The target is a putative bacterial 3-methyladenine DNA glycosylase.

Target sequence: MAGIDPPSPRVPLSPAFFLRPVAEVARDLLGCVLVSTVGEIRTSGVIVETEAYGGAEDPASHAATRGGVTPRNRAMFGPAGRAYVYRSYGMHWCMNVVAGPAGTAAAVLLRGLDPLEGREGMLKRREGRRPLCSGPGRLTQAMEITDALYGHDLSLPPLAIRSGWAVDDALIGISGRVGVSVAGTWPYRFFVRGSPGVSPARGAAASRPARDQTRTRRERS

Starting minibinder sequence: EEEERRRREAAETAREHYRRYARSSRSSSSASSDIAAYAIFMLRLVARAYPEEGREVLREVEEELRR

Computed backbone of the complex, before any changes:
Amino acid sequence: MAGIDPPSPRVPLSPAFFLRPVAEVARDLLGCVLVSTVGEIRTSGVIVETEAYGGAEDPASHAATRGGVTPRNRAMFGPAGRAYVYRSYGMHWCMNVVAGPAGTAAAVLLRGLDPLEGREGMLKRREGRRPLCSGPGRLTQAMEITDALYGHDLSLPPLAIRSGWAVDDALIGISGRVGVSVAGTWPYRFFVRGSPGVSPARGAAASRPARDQTRTRRERS
Amino acid sequence: EEEERRRREAAETAREHYRRYARSSRSSSSASSDIAAYAIFMLRLVARAYPEEGREVLREVEEELRR
Repeated sequence: MAGIDPPSPRVPLSPAFFLRPVAEVARDLLGCVLVSTVGEIRTSGVIVETEAYGGAEDPASHAATRGGVTPRNRAMFGPAGRAYVYRSYGMHWCMNVVAGPAGTAAAVLLRGLDPLEGREGMLKRREGRRPLCSGPGRLTQAMEITDALYGHDLSLPPLAIRSGWAVDDALIGISGRVGVSVAGTWPYRFFVRGSPGVSPARGAAASRPARDQTRTRRERS
Repeated sequence: EEEERRRREAAETAREHYRRYARSSRSSSSASSDIAAYAIFMLRLVARAYPEEGREVLREVEEELRR
């Protein structure tokens, strides 16, 4: 029976996966599994919320707001499938995955995970605070993602993105990105509806209206 | 042994999502459909990654639904 069982779906994603347009990569990362062995502690979570950031043409992207290549954003201009990690306002680390051919400077921000393995270690790193991974700073703290992983190849330990299960289109929510001051209507935020791993959304409706009383406008398609 | 503990932890995650759905279906019908779909998604993911533990969870869920 061992030779008949299908192989684990947790193998690393191929390089071709990340060479696609950034919005496709952001959407297809939903349902993949982020695995960390940082600190000799295995932690993993299902990716349930992402945001796409285009290259220089995207006014919300670091590639546009910084006027080209800088020491901080250099990874965005390098090979796809690499980690671009930066510190947001001195508050927390943000973890991004470079997408597209080298030079494109597009990246996917990971915004939410649903914990799968290592919840005790995550809780300790989070200093007893919940939720563990539903937010870009929460997930990086839970999995101990810092600038030590800047430029890291995400096919390799100690931090890898592995296959999981494809999310049905009916369960994918799409909205504008959270917290951007420009291009706020671009449909570049992707999330798995019904997941407790999705961070609180502000200001943008998905394909279903937000439950806040102030959101009644229906998206036209 | 450590790997077995991790496999059981992943299976417990799938159980928790089913229990979350079961609680929500008693109190609200509209939010319950997304929660139910997500619980099924998580069960499929766990069953693919951890076939024996996932089949055990599937059997438990099926028995609960017959009640």

None of these binders was made or assayed; their structures and binding effects are all predictions.

The first step changed binder Arg48 to Leu and Ala49 to Glu, both in helix 2, and predicted affinity increased. Leu48 kept the arginine's packing against target Trp165 and also reached target Pro7. Glu49 traded the alanine's contact with target Pro9 for a salt bridge to target Arg10. Either the nonpolar packing or the charge pairing could have helped. This design became the parent, the basis for further replacements.

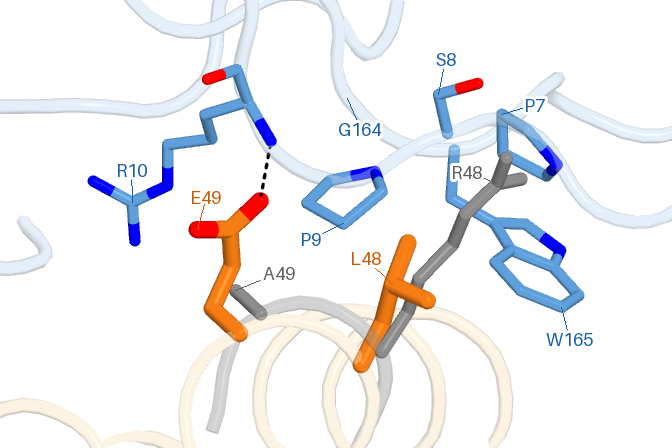
Arg48 to Leu and Ala49 to Glu near target Pro7, Arg10 and Trp165, with old side chains gray, new ones orange and target residues blue. These views use one predicted model apiece and draw its polar contacts as dashes; the description keeps to bonds found in a majority of the models.

Changing Arg20 to Tyr in helix 1 decreased predicted affinity. The arginine had hydrogen-bonded to the backbone of target Gly194 and rested against Pro196 in the same loop, whereas tyrosine found no lasting contact. A long, flexible hydrogen-bond donor probably suited this loop better than a rigid ring. The parent was kept.

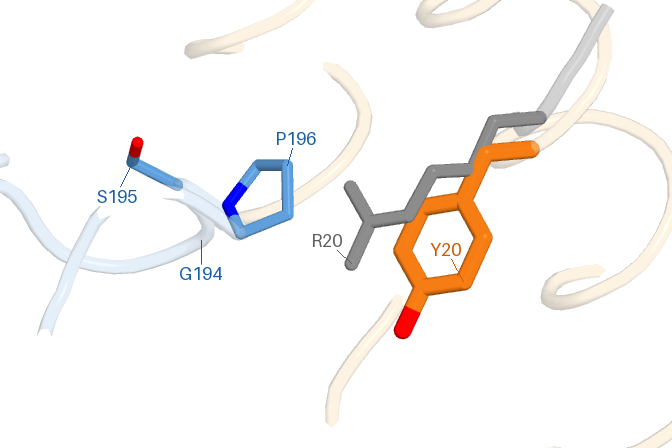
Arg20 to Tyr beside target Gly194, Ser195 and Pro196.

The next step combined Tyr38 to Ile with Leu48 to Met in helix 2. Predicted affinity decreased sharply, and the pair was dropped. The variant could not be placed reliably on the target. In the parent, Tyr38 had hydrogen-bonded to target Asp114 and Ser195 while lying against target Val48, Val192 and the Gly194 to Pro196 stretch. Isoleucine has neither ring nor hydroxyl, making it the likelier cause, although it was not tried alone.

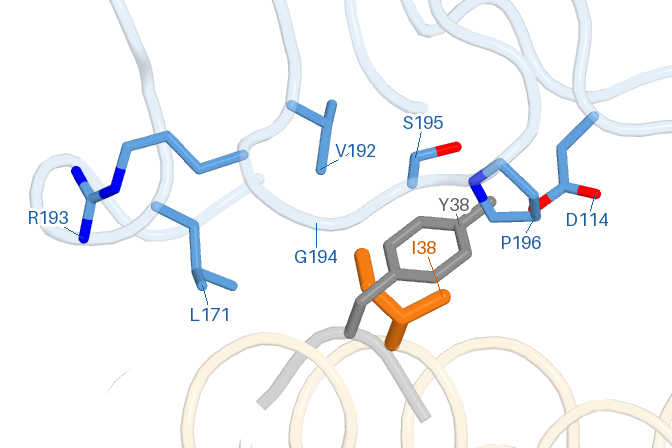
Tyr38 to Ile with target Asp114, Val192, Ser195 and Pro196.

With Met42 to Ile and Glu49 to Ala, also in helix 2, predicted affinity decreased. Methionine had packed against target Val46, which the shorter, branched isoleucine only grazed. Alanine gave up the salt bridge to target Arg10. Either loss might account for the result, and the parent stayed.

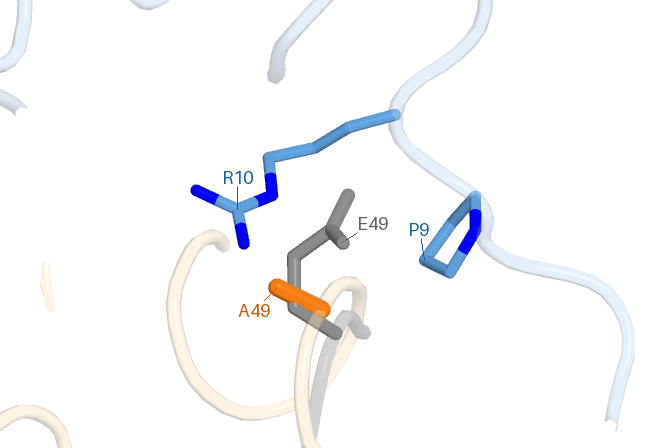
Glu49 to Ala near target Pro9 and Arg10.

Pairing Arg20 to Lys with Phe41 to Arg brought a large decrease in predicted affinity. From helix 2, Phe41 had covered a nonpolar target patch of Gly31, Val46, Trp165 and Val167. Arginine kept only Trp165 from that patch and formed a salt bridge with target Asp168, and the binder shifted. Lys20, though still positive, lost hold of the target's Gly194 loop. The new salt bridge apparently could not offset these losses, and neither replacement was retained.

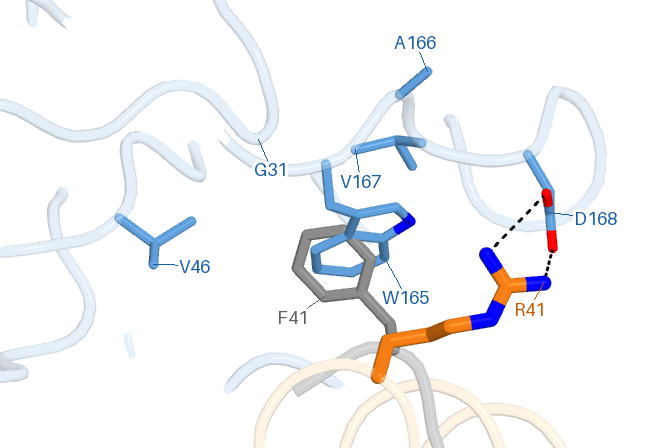
Phe41 to Arg among target Val46, Trp165, Val167 and Asp168.

His17 to Glu in helix 1, together with Glu49 to Tyr, decreased predicted affinity. The histidine's hydrogen bond to target Asp114 gave way to a close approach of negative charges, which was probably repulsive. Tyr49 lay against target Pro9 and lacked the salt bridge to target Arg10. Their effects could not be separated, and both were discarded.

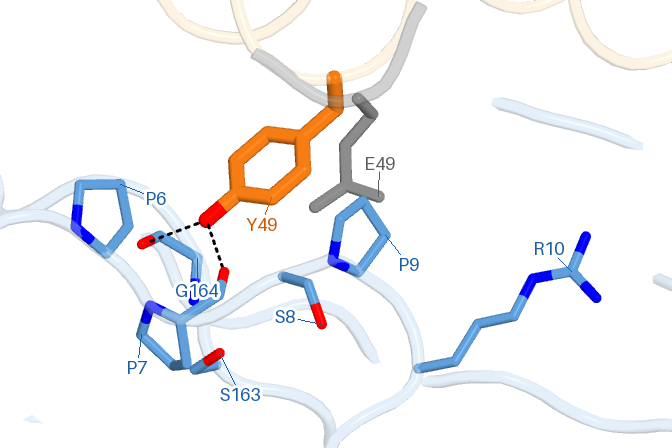
Glu49 to Tyr near target Pro9, Arg10 and Gly164.

When Ala37 to Leu accompanied Leu45 to Phe in helix 2, predicted affinity decreased greatly. The binder moved, and position 37 lost its contact with target Leu171. Leu45 had sat against target Val33, Val46 and Trp165, but phenylalanine ended up by target Ile4 and Asp114. Both replacements added bulk, so one or both may have crowded a closely fitted surface. The parent stood.

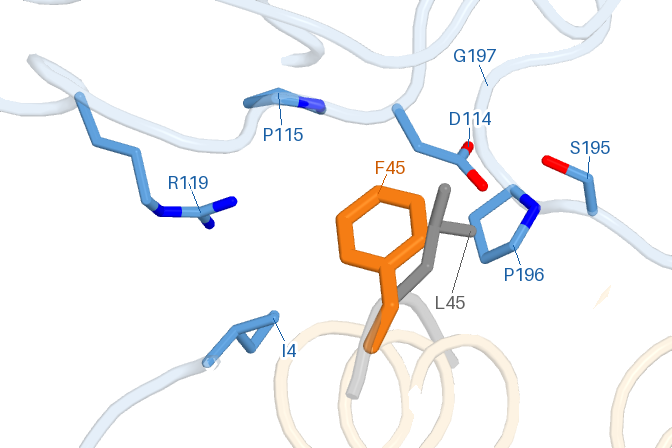
Leu45 to Phe near target Ile4 and Asp114, with the old binder overlaid on the new pose.

Changing Ile35 to Leu in helix 2 increased predicted affinity. Isoleucine had only brushed target Gly194, while leucine settled against it. Moving the side-chain branch outward plausibly improved the fit to a glycine, whose backbone is easy to approach. Elsewhere, binder Glu9 and Tyr50 gained packing against target Arg119 and Glu117, respectively, while binder Tyr38 lost its packing against target Asp114. This design became the parent.

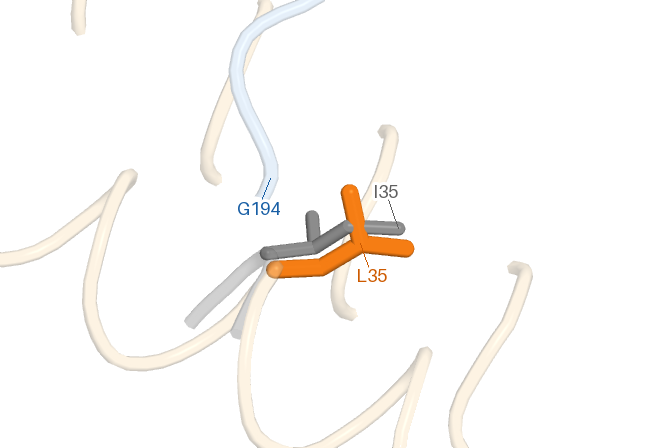
Ile35 to Leu beside target Gly194.

Asp34 to Thr and Glu49 to Ser, at opposite ends of helix 2, together decreased predicted affinity. Threonine still touched target Arg193, but offered a hydrogen bond where aspartate had made a salt bridge. In this parent Glu49 only skimmed the target, as did the serine replacing it. The lost charge pair at position 34 was therefore the more plausible explanation. Neither replacement was carried forward.

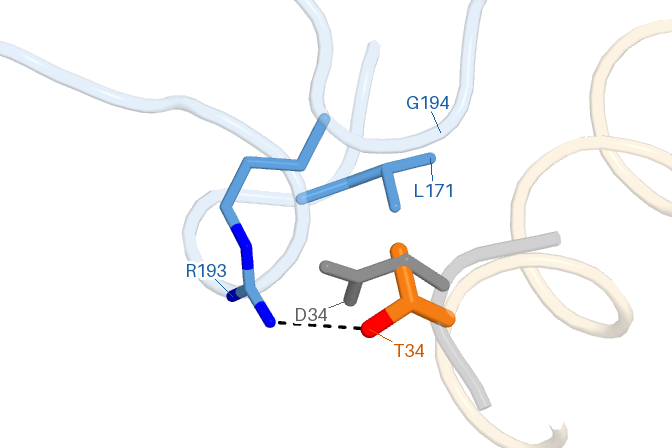
Asp34 to Thr with target Leu171, Arg193 and Gly194.

A step combining Ser32 to Ala and Ser33 to Pro left predicted affinity about the same. Neither position engaged the target steadily before or after. Proline often disrupts helices, but may have been tolerated this near the start of helix 2. The parent kept its serines.

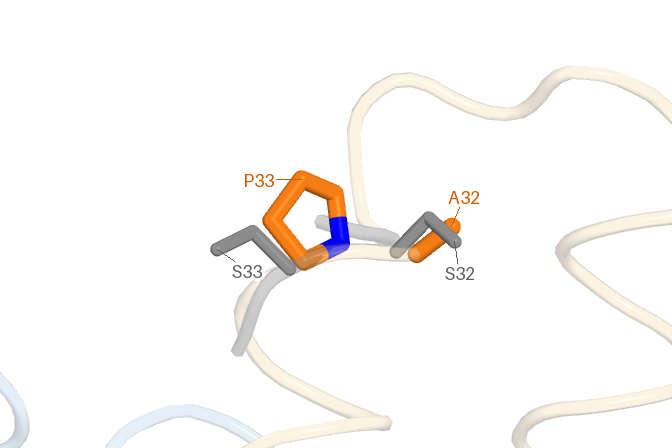
Ser32 to Ala and Ser33 to Pro, with no target residue near enough to draw.

After Arg20 to Phe and Leu45 to Met, predicted affinity decreased steeply, so the parent remained. Phenylalanine could not donate the hydrogen bond to target Gly194 and made no stable contact. Methionine preserved packing with target Val46 and Trp165, but exchanged target Leu116 for Gly164. The loss at position 20 echoed the tyrosine result, though methionine may have added to the cost.

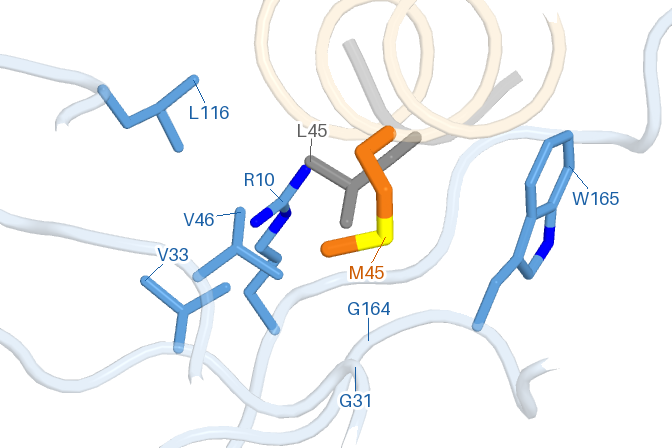
Leu45 to Met among target Val46, Leu116, Gly164 and Trp165.

Arg20 to Trp with Leu48 to Met produced a large decrease in predicted affinity. Met48 held on to target Trp165 and added target Pro7 and Gly164, yet tryptophan, like the other aromatic rings at position 20, failed to engage the target. Broader packing at one site seemingly did not compensate for a missing polar anchor at another. The pair was set aside.

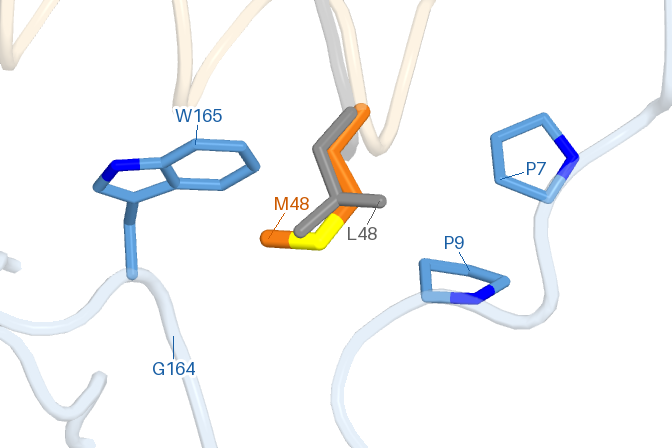
Leu48 to Met near target Pro7, Gly164 and Trp165.

The single replacement Arg44 to Leu in helix 2 decreased predicted affinity sharply and was not kept. Arginine had lain against target Trp165, and the variant had no dependable placement on the target. An arginine can offer a tryptophan ring both its long aliphatic stem and a flat, positively charged tip, a combination that leucine presumably could not match.

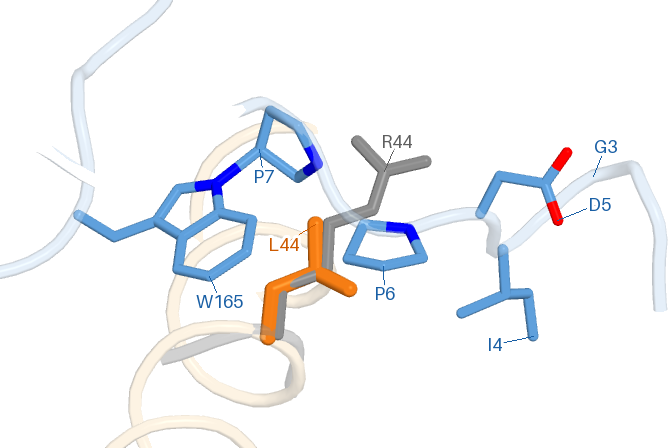
Arg44 to Leu near target Ile4, Pro7 and Trp165, with the variant overlaid on the earlier design's pose.

For His17 to Phe, the outcome was a large decrease in predicted affinity. Histidine had hydrogen-bonded to target Asp114 and packed against target Pro196; phenylalanine made only glancing contact with that aspartate. Binder Arg20 also lost its hydrogen bond to target Gly194. Together with the glutamate variant, this suggested that position 17 needed a hydrogen-bond donor, and histidine stayed.

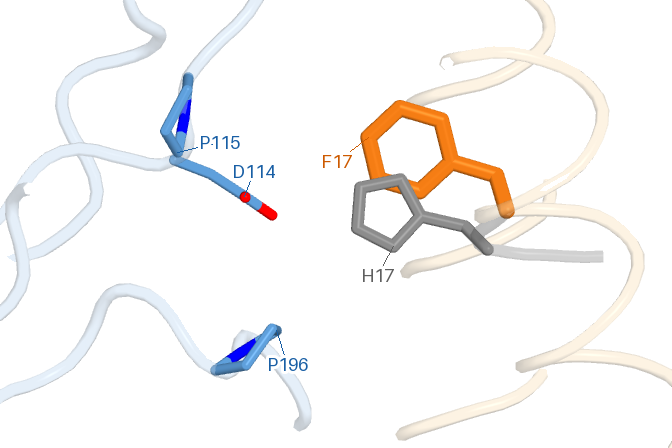
His17 to Phe beside target Asp114, Pro115 and Pro196.

Another step joined Arg6 to Asp in helix 1 with Arg44 to Val. Predicted affinity decreased greatly. Aspartate removed a like-charge encounter with target Arg42, but turned a salt bridge with target Glu117 into a likely repulsion. Val44 still touched target Trp165, although the leucine result suggested that losing this arginine could be costly too. Both arginines remained in the parent.

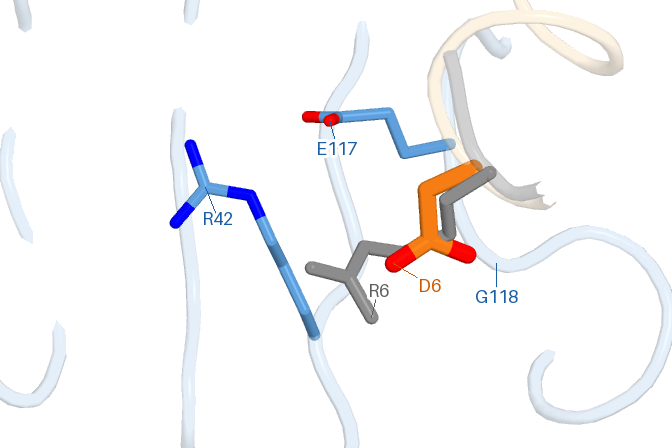
Arg6 to Asp near target Arg42, Glu117 and Gly118.

With Leu48 to Ile and, in helix 3, Glu62 to Met, predicted affinity was essentially unchanged. Isoleucine met target Trp165 as leucine had, and position 62 had no persistent target contact with either side chain. The parent was retained.

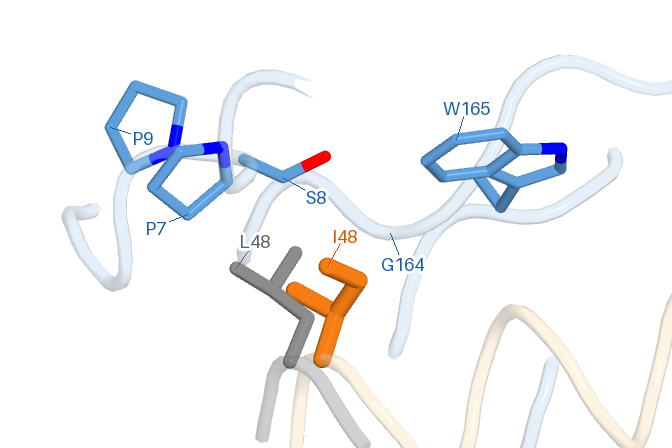
Leu48 to Ile near target Pro7, Pro9 and Trp165.

On its own, Ala37 to Val decreased predicted affinity steeply and was rejected. Both side chains packed against target Leu171, so the local contact did not explain the result. Farther away, the binder lost some packing against target Leu116, Glu117 and Arg119. As with leucine here, extra bulk may have disturbed the seating of the helix; valine is also a poorer helix former than alanine.

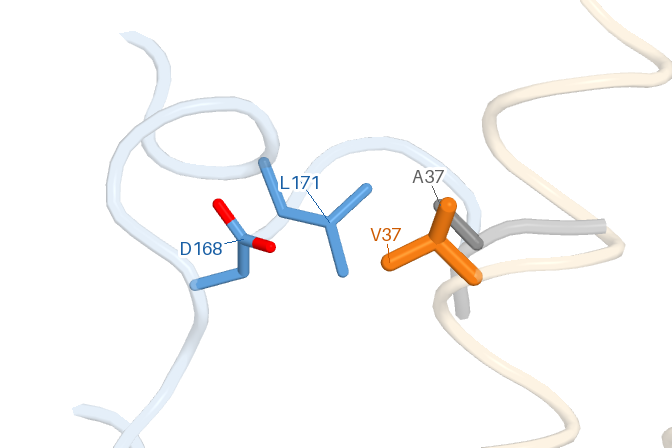
Ala37 to Val beside target Asp168 and Leu171.

Combining Glu9 to Tyr and Arg20 to Asn in helix 1 led to a large decrease in predicted affinity. Glu9 had hydrogen-bonded to the backbone of target Gly118 and Arg119, at the start of a helix, where exposed amide groups commonly suit a carboxylate. Tyrosine bonded to target Glu120 instead. Asn20 made no steady contact, perhaps being too short to reach. Either loss could have mattered, and neither replacement was kept.

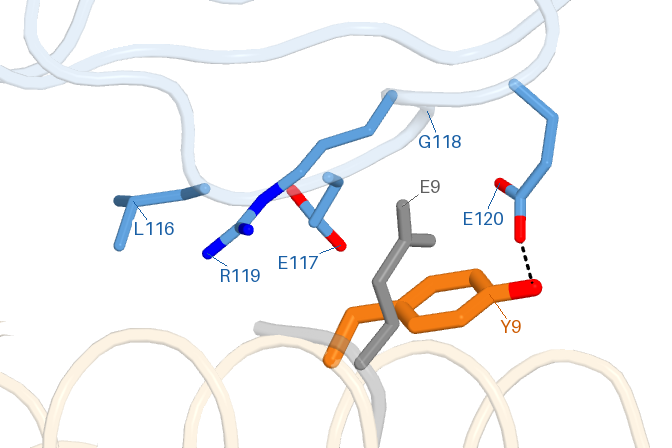
Glu9 to Tyr with target Glu117, Gly118, Arg119 and Glu120.

The best design overall carried Ile35 to Leu, Arg48 to Leu and Ala49 to Glu. Its predicted affinity was far higher than that of the starting design, and its interface was modelled with confidence.

Final sequence: EEEERRRREAAETAREHYRRYARSSRSSSSASSDLAAYAIFMLRLVALEYPEEGREVLREVEEELRR

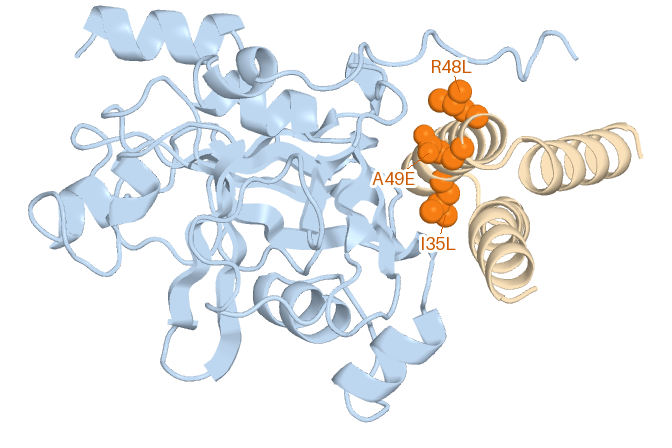
The whole final complex, with the target pale blue, the binder pale orange and the side chains that differ from the start as orange spheres.

Taken together, the predictions favored a closely fitted, largely nonpolar face on binder helix 2. Phe41, Met42 and Leu45 covered the target surface around Val46 and Trp165, while binder Tyr38 supplied a ring for packing and a hydroxyl for target Asp114 and Ser195. Around this core they favored leucine at 35 against target Gly194, a small alanine at 37 against target Leu171, and arginine at 44 with leucine or isoleucine at 48 against target Trp165. The case for binder Glu49 was less certain, since it was never varied alone and its salt bridge did not persist.

The favored polar residues each matched a particular partner: binder Arg6 with target Glu117, Glu9 with the backbone of target Gly118 and Arg119, His17 with target Asp114, Arg20 with the backbone of target Gly194, and Asp34 with target Arg193. Of these, only His17 and Arg20 were supported by single replacements. The predictions argued against exchanging those donors for rings that lose the hydrogen bond, enlarging position 37, or giving up Arg44. Less directly, the paired steps argued against removing Tyr38, placing a charge at position 41, or setting acidic side chains beside target Asp114 and Glu117.